Side-chain changes in an antibody against a cupin family protein

The target is a quercetin dioxygenase-like cupin family protein from Methylococcales.

Target sequence: MLKIPTTGLITAALSTLFLAGPHTVFAEPKTGFNRTVLLEKKLELPSPSIDTKMIRVEFPPAFKTPWHTHEGPGPRYVVKGTLKVVEGGKTNTYSAGQVFWETGDLMSVENIGDNVAELIIFELAPTK

Starting antibody Fv, numbered sequentially along each chain: VH: EVQLVESGGGLVKPGGSLRLSCAASGFISRNVREHWVRQTPEKRLEWVATIRVVDSKKYFPDSVKGRFTISRDNAKNSLYLQMNSLRAEDTAVYYCARIKHSSRNLISTIDVVWGQGTTVTVSS VL: DIVMTQTPLSLSVTPGQPASISCKSSQRLGHDDPDGPLNWYLQKPGQSPQLLIYYASTRDSGVPDRFSGSGSGTDFTLKISRVEAEDVGVYYCMQIFKSPYTFGGGTKVEIK

A model of the two together, with the target as the first chain:
Amino acid sequence: MLKIPTTGLITAALSTLFLAGPHTVFAEPKTGFNRTVLLEKKLELPSPSIDTKMIRVEFPPAFKTPWHTHEGPGPRYVVKGTLKVVEGGKTNTYSAGQVFWETGDLMSVENIGDNVAELIIFELAPTK
Amino acid sequence: EVQLVESGGGLVKPGGSLRLSCAASGFISRNVREHWVRQTPEKRLEWVATIRVVDSKKYFPDSVKGRFTISRDNAKNSLYLQMNSLRAEDTAVYYCARIKHSSRNLISTIDVVWGQGTTVTVSS
Amino acid sequence: DIVMTQTPLSLSVTPGQPASISCKSSQRLGHDDPDGPLNWYLQKPGQSPQLLIYYASTRDSGVPDRFSGSGSGTDFTLKISRVEAEDVGVYYCMQIFKSPYTFGGGTKVEIK
């Protein structure tokens, strides 16, 4: 529910059609605050205690990582550029603003764009 | 150095069950996968189960899916393979294996350790 | 499932001579680069398999430099530049690209 808008909602027009002011006809759509869920994922871990790690990675043009795994699963956010992600035998492409879930399978990432790409990694792993 | 020791092999009739154990003698890392691999009398190697230590995710080929279960006991640092509804084609030497993937300074390495194997024979 | 086809099935090699083993996958492994998610193992008589080469071309620690791996996509090769008596055994390739992970059928190397 948005805040109470500025006045100008309802104006008693002379018995004309009840043109509700913008604020009485419409729910307030935005006040510059905007919330969008990019990813929602249920994760079951064998421990009530987890370590979290947030990593920023920059990929030069045409750079491809060696084959590797991460210590735990988690969301990845592409800040800029376009990345080709091979994980668990599946290939997907992600561009700026997209989010994907990385499961910790064997993977490699390639910057297939012409400019530096940037990825934010959030790892979730049991503490023990 | 990590060492793996399998046990629990033996002779079992078709349709029977058997539980294999793999005891590890080292600290386990979160970035480790543990596997069961079998070697048939014809010397073919077949991967039969994987468990990912960090979140206990499990993988099986169709040949054993629904019949085999993999688990681990973190306190005992032990890996298990429960084999049900055994068939003659399950006759093999069963190895446990541990694979750790590492990445440092853009250099990826893997560390692989195999046990000595335990023999399972399924016959009437 | 990815089928791994290994050739030859056996080699009989004079000591000091080279050997070459081919491993071909039924589908592409990894990217188009000269590496891939493919390992090579040696099983010496009476022993468990041991890692020789990982990610197609990287030698495991302690593996002599007479062993080399190469290839990408569907075609992979293990070479031994000079076969020694200690190299006798069965060699296996294994793809680790996609579950279920699969092995080649093996290549037996013997000294003649």

Every structure and binding outcome here is a prediction from modeled complexes of antibody and target, not a measurement.

If the starting antibody is given heavy-chain S103R and S108Y plus light-chain F97T, it will likely bind the target worse. Originally, heavy-chain Ser103 grazes the target's His68, and heavy-chain Ser108 hydrogen-bonds to the target's backbone at Trp67. Light-chain Phe97 rests against the target's Trp67, Val86 and Gly89. The variant cannot be placed on the target reliably, so its contacts are unknown and no single change can be blamed. The start remains the working design.

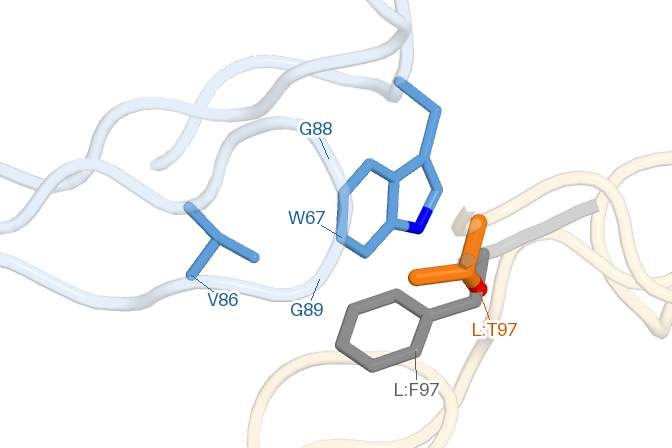
Light-chain F97T beside target Trp67, Val86, Gly88 and Gly89, with the old side chain gray, the new one orange and target residues blue. The close-ups each come from a single predicted structure, whose polar contacts are dashed; a bond that most other predictions lack is treated as absent in the text.

If heavy-chain H101F is applied, binding is predicted to go up. His101, in CDR-H3, lies against the target's Thr69. Phenylalanine keeps that contact and also reaches the target's Leu106. A larger, nonpolar ring suits a leucine neighbor, which probably outweighs the loss of a hydrogen bond from heavy-chain Asn31 to Thr69. This variant becomes the working design.

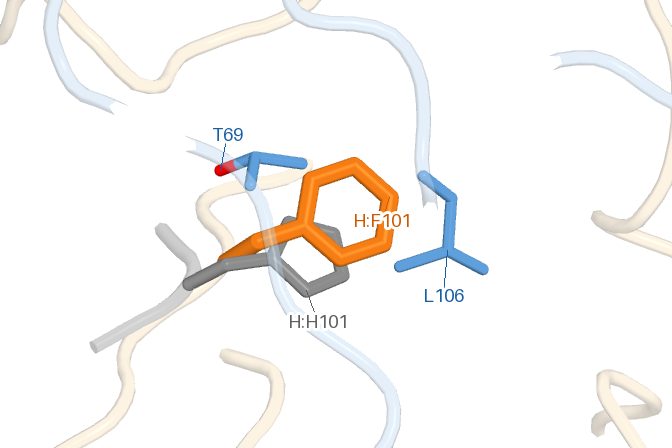
Heavy-chain H101F beside target Thr69 and Leu106.

When you put D35M into the light chain, predicted affinity roughly holds. Asp35, in CDR-L1, only brushes the target's Trp67, while the methionine hydrogen-bonds to it through its own backbone. Such a bond needs no particular side chain, which may be why methionine adds little. The change is not kept.

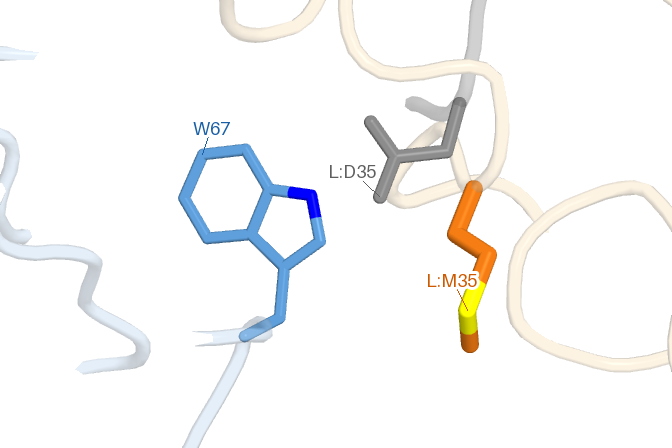
Light-chain D35M beside target Trp67.

For heavy-chain R30E, R33N and R52S together, the prediction is that binding stays about flat. Arg30 forms salt bridges with the target's Asp51 and Glu71, Arg52 forms one with the target's Asp105, and Arg33 skims the target loop from Gly104 to Leu106. None of the replacements keeps a steady contact, though heavy-chain Val54 now meets the target's Gly72. The contacts do not explain why losing so much charge pairing costs so little. The working design keeps its arginines.

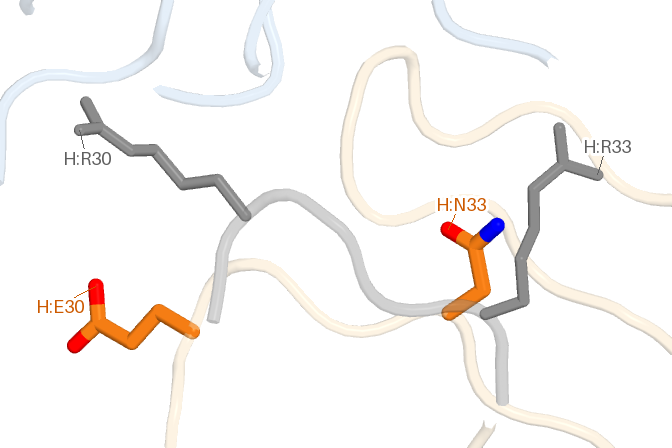
Heavy-chain R30E and R33N, with the old binder laid onto the new pose.

The heavy-chain changes V54L and D55G are predicted to be about neutral for binding. In CDR-H2, Val54 sits against the target's Pro73, whereas leucine only grazes the target's Pro126. Glycine gives up Asp55's faint contacts around the target's Glu44 and Pro46. Nearby, heavy-chain Arg52 trades its salt bridge with the target's Asp105 for a hydrogen bond to the target's backbone at Glu71, so gains and losses may cancel. Neither change is kept.

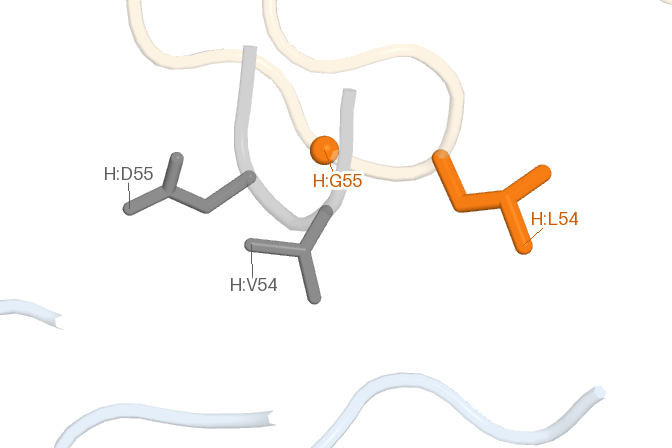
Heavy-chain V54L and D55G, with the old binder superimposed on the new pose.

With heavy-chain R52N and light-chain S99N in place, the antibody is expected to bind better. Arg52 has its salt bridge to the target's Asp105 and a hydrogen bond to the target's backbone at Thr103. The shorter, neutral asparagine gives these up and only just reaches that loop. Light-chain Asn99, in CDR-L3, comes lightly against Asp105, where serine had no steady contact. These contacts offer no clear reason for the gain, and neither change is tested alone. Both enter the working design.

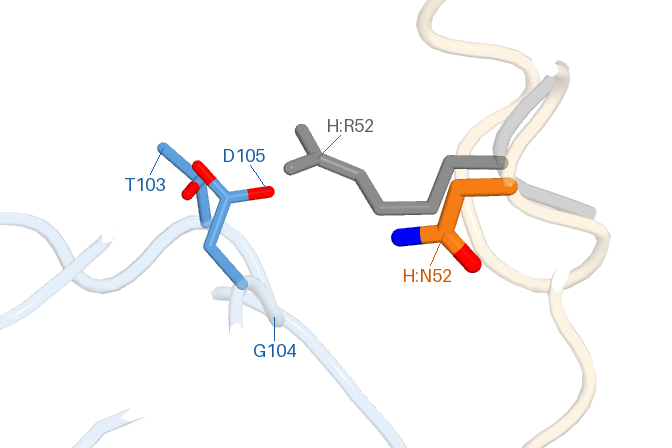
Heavy-chain R52N beside target Thr103, Gly104 and Asp105.

If the working design is given heavy-chain S56I with light-chain H31W and F97Q, it is predicted to bind far worse. Ile56 settles against the target's Pro46, which serine only brushed. On the light chain, His31 lay against the target's Lys64, but tryptophan meets the target's Lys84 instead. Gln97 keeps a backbone hydrogen bond with the target's Gly89 yet loses the ring's contacts with the target's Trp67 and Val86, and light-chain Lys98 comes away from Gly89. Taking an aromatic ring off that hydrophobic patch is a plausible cause, though the other changes may contribute. The variant is set aside.

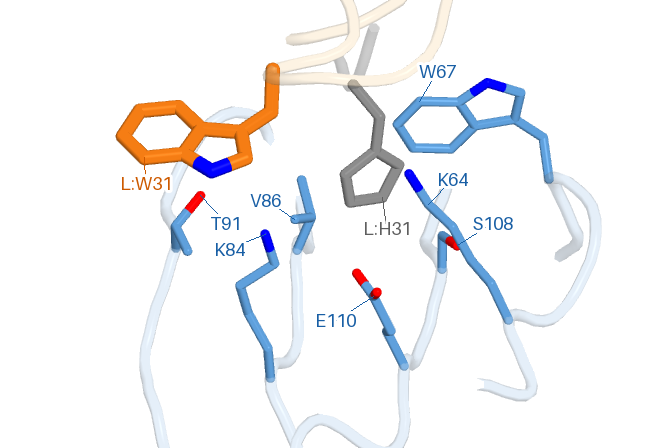
Light-chain H31W among target residues including Lys64, Trp67, Lys84 and Val86.

If heavy-chain R33F is applied alone, computed binding drops sharply. Arg33, in CDR-H1, hydrogen-bonds to the target's backbone at Gly104. A phenyl ring cannot make that bond and instead presses against the target's Gly104 and Asp105, while heavy-chain Tyr59 loses its hydrogen bond to Asp105. New contacts elsewhere, including heavy-chain Val32 and Val54 on the target's Pro73, do not compensate. In this setting, the ring may be covering polar groups while leaving them short of partners. Arg33 stays.

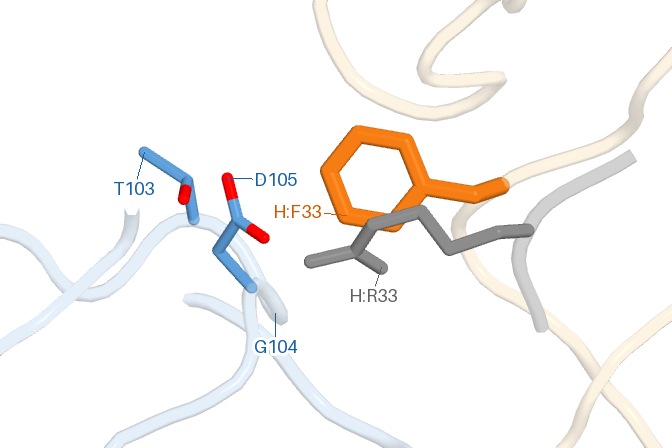
Heavy-chain R33F beside target Thr103, Gly104 and Asp105, with the old binder laid onto the new pose.

When you put S56N into the heavy chain, modeled affinity stays about where it was. Serine lightly touches the target's Pro46, and asparagine just as lightly touches the target's Glu44. Heavy-chain Arg33 and Val54 pick up contacts with the target's Thr69 and Pro73, respectively, to no evident benefit. Exchanging small polar residues at the rim of the interface seems to matter little, and the working design is unchanged.

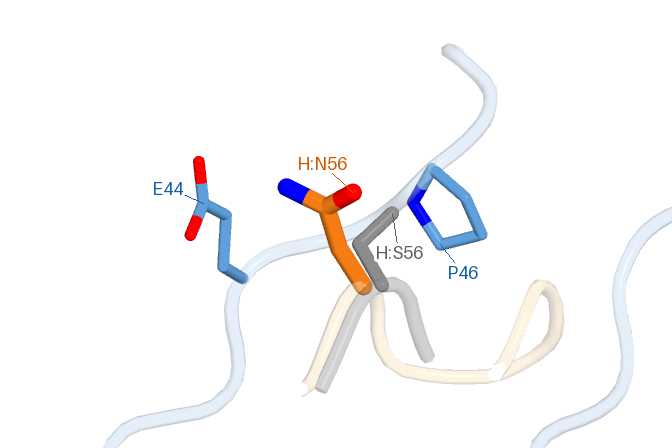
Heavy-chain S56N beside target Glu44 and Pro46.

For heavy-chain S108M with light-chain Y55F, the prediction is that binding goes down. Methionine lies against the target's His68 but gives up serine's hydrogen bond to the target's backbone at Trp67. Light-chain Phe55, in CDR-L2, covers the target's Trp67 and Leu106 as tyrosine did. The lost serine bond is the more visible suspect, although the tyrosine hydroxyl may also matter. Neither change is carried forward.

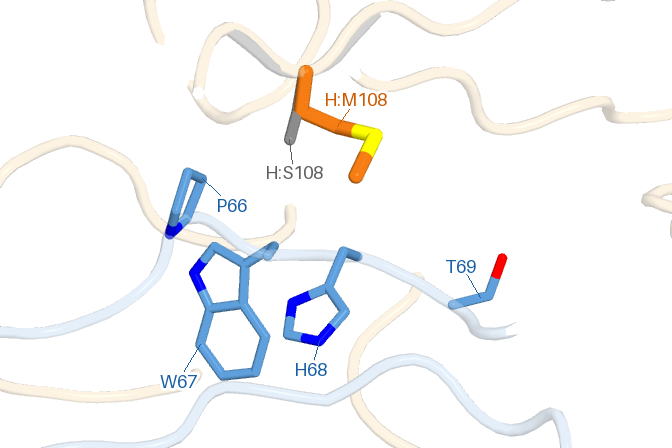
Heavy-chain S108M beside target Pro66, Trp67, His68 and Thr69.

The combination of heavy-chain N52R and S56N with light-chain H31D is predicted to help binding. The restored Arg52 regains its salt bridge with the target's Asp105 and its hydrogen bond to the target's backbone at Thr103. Light-chain Asp31 turns histidine's simple contact with the target's Lys64 into a salt bridge, although it also sits near the like charge of the target's Glu110. Heavy-chain Arg30 and Val54 gain contact with the target's Ala125. Asn56 only grazes the target's Pro46 and was neutral alone, so the added charge pairs are the likelier explanation, though their shares cannot be separated. This variant becomes the working design.

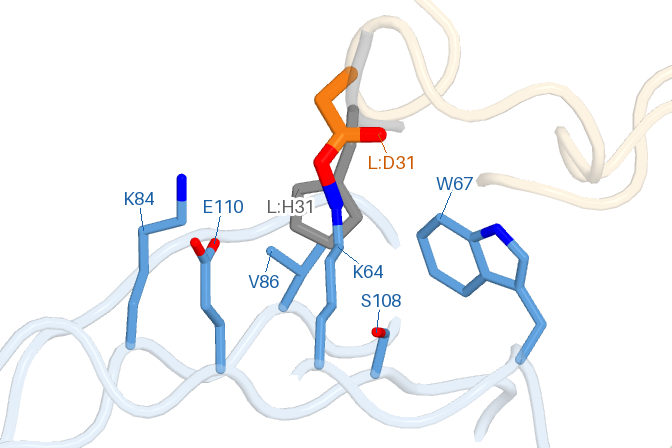
Light-chain H31D among target residues including Lys64, Trp67, Lys84 and Glu110.

With heavy-chain N31S and light-chain Y55I in place, the antibody is expected to bind worse. Heavy-chain position 31 merely exchanges a faint contact with the target's Thr69 for one with the target's Glu71. Light-chain Ile55 still touches the target's Trp67 and Leu106, but a branched side chain may fit them less well than a flat ring. Heavy-chain Arg33 and Arg52 also rearrange their bonds to the target loop from Thr103 to Asp105, so the cause is uncertain. Both changes are dropped.

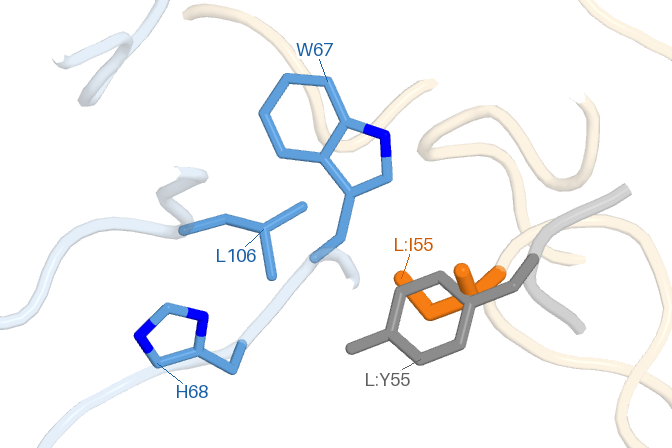
Light-chain Y55I beside target Trp67, His68 and Leu106.

If the light chain is given P37W, the antibody is predicted to bind far worse. Pro37 sits against the target's Trp67, and tryptophan touches both that residue and the target's Leu106. Across the interface, however, heavy-chain Arg30 and Val54 lose the target's Ala125, Val54 also loses the target's Pro126, and heavy-chain Asn31 gains hydrogen bonds to the target's Thr69. The bulky ring may shift the whole antibody, or CDR-L1 may depend on proline's rigidity. Pro37 stays.

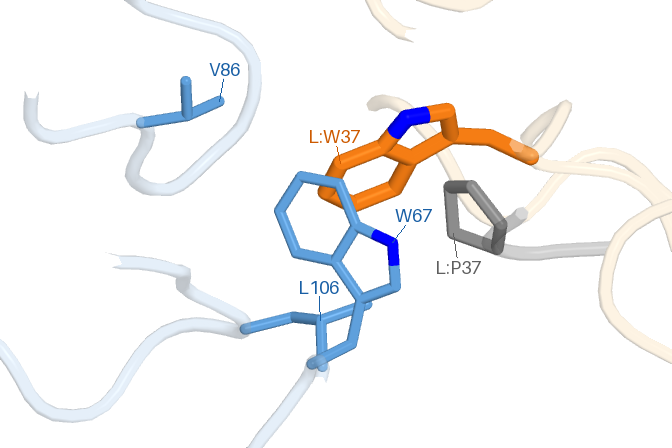
Light-chain P37W beside target Trp67, Val86 and Leu106.

If heavy-chain I28T and R33F are applied with light-chain D35N, computed binding stays about flat. Heavy-chain position 28 has no steady target contact either way. Light-chain Asn35 loses the backbone hydrogen bond that Asp35 makes to the target's Trp67 in this working design. Phe33 again gives up the bond to the target's Gly104, but now only brushes that loop, and heavy-chain Tyr59 keeps its bond to the target's Asp105. Heavy-chain Asn31 also gains hydrogen bonds to the target's Thr69 and His70. Either the accompanying changes or the different working design could explain why R33F is tolerated here. The variant is not adopted.

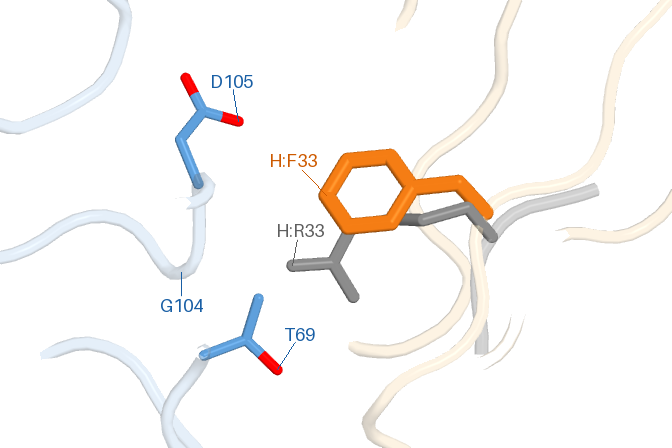
Heavy-chain R33F beside target Thr69, Gly104 and Asp105.

The best design overall carries heavy-chain H101F and S56N with light-chain H31D and S99N, while heavy-chain position 52 is back to arginine. It is predicted to bind far better than the start, and its interface is modeled with confidence.

Final sequence: VH: EVQLVESGGGLVKPGGSLRLSCAASGFISRNVREHWVRQTPEKRLEWVATIRVVDNKKYFPDSVKGRFTISRDNAKNSLYLQMNSLRAEDTAVYYCARIKFSSRNLISTIDVVWGQGTTVTVSS VL: DIVMTQTPLSLSVTPGQPASISCKSSQRLGDDDPDGPLNWYLQKPGQSPQLLIYYASTRDSGVPDRFSGSGSGTDFTLKISRVEAEDVGVYYCMQIFKNPYTFGGGTKVEIK

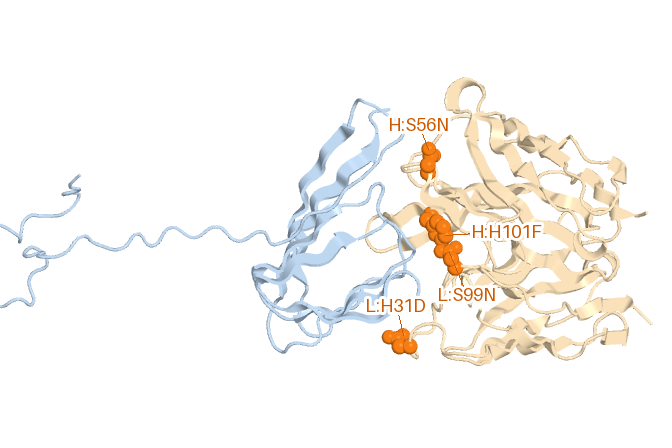
The whole final complex, with the target pale blue, the binder pale orange and side chains that differ from the start as orange spheres.

Against this target, the predictions favor well-fitted nonpolar contact around its Trp67, Val86 and Leu106. That means aromatic rings at heavy-chain 101 and light-chain 55 and 97, with a compact proline at light-chain 37. Single changes support Phe101 and Pro37, while the case for Tyr55 and Phe97 rests on combined ones. So does the case for a small hydrogen-bonding serine at heavy-chain 108.

Around that core, the favored design matches the target's charges. Light-chain Asp31 and Asp33 face the target's Lys64, heavy-chain Arg30 faces its Asp51 and Glu71, and heavy-chain Arg33, Arg52 and Tyr59 bond to its loop from Thr103 to Asp105. These preferences are softer, since the arginines can be replaced together at little predicted cost. The predictions argue against a bulky residue at light-chain 37 and, less directly, against large residues at heavy-chain 108 or polar ones at light-chain 97. Phenylalanine at heavy-chain 33 is a risk whose predicted cost depends on the rest of the antibody.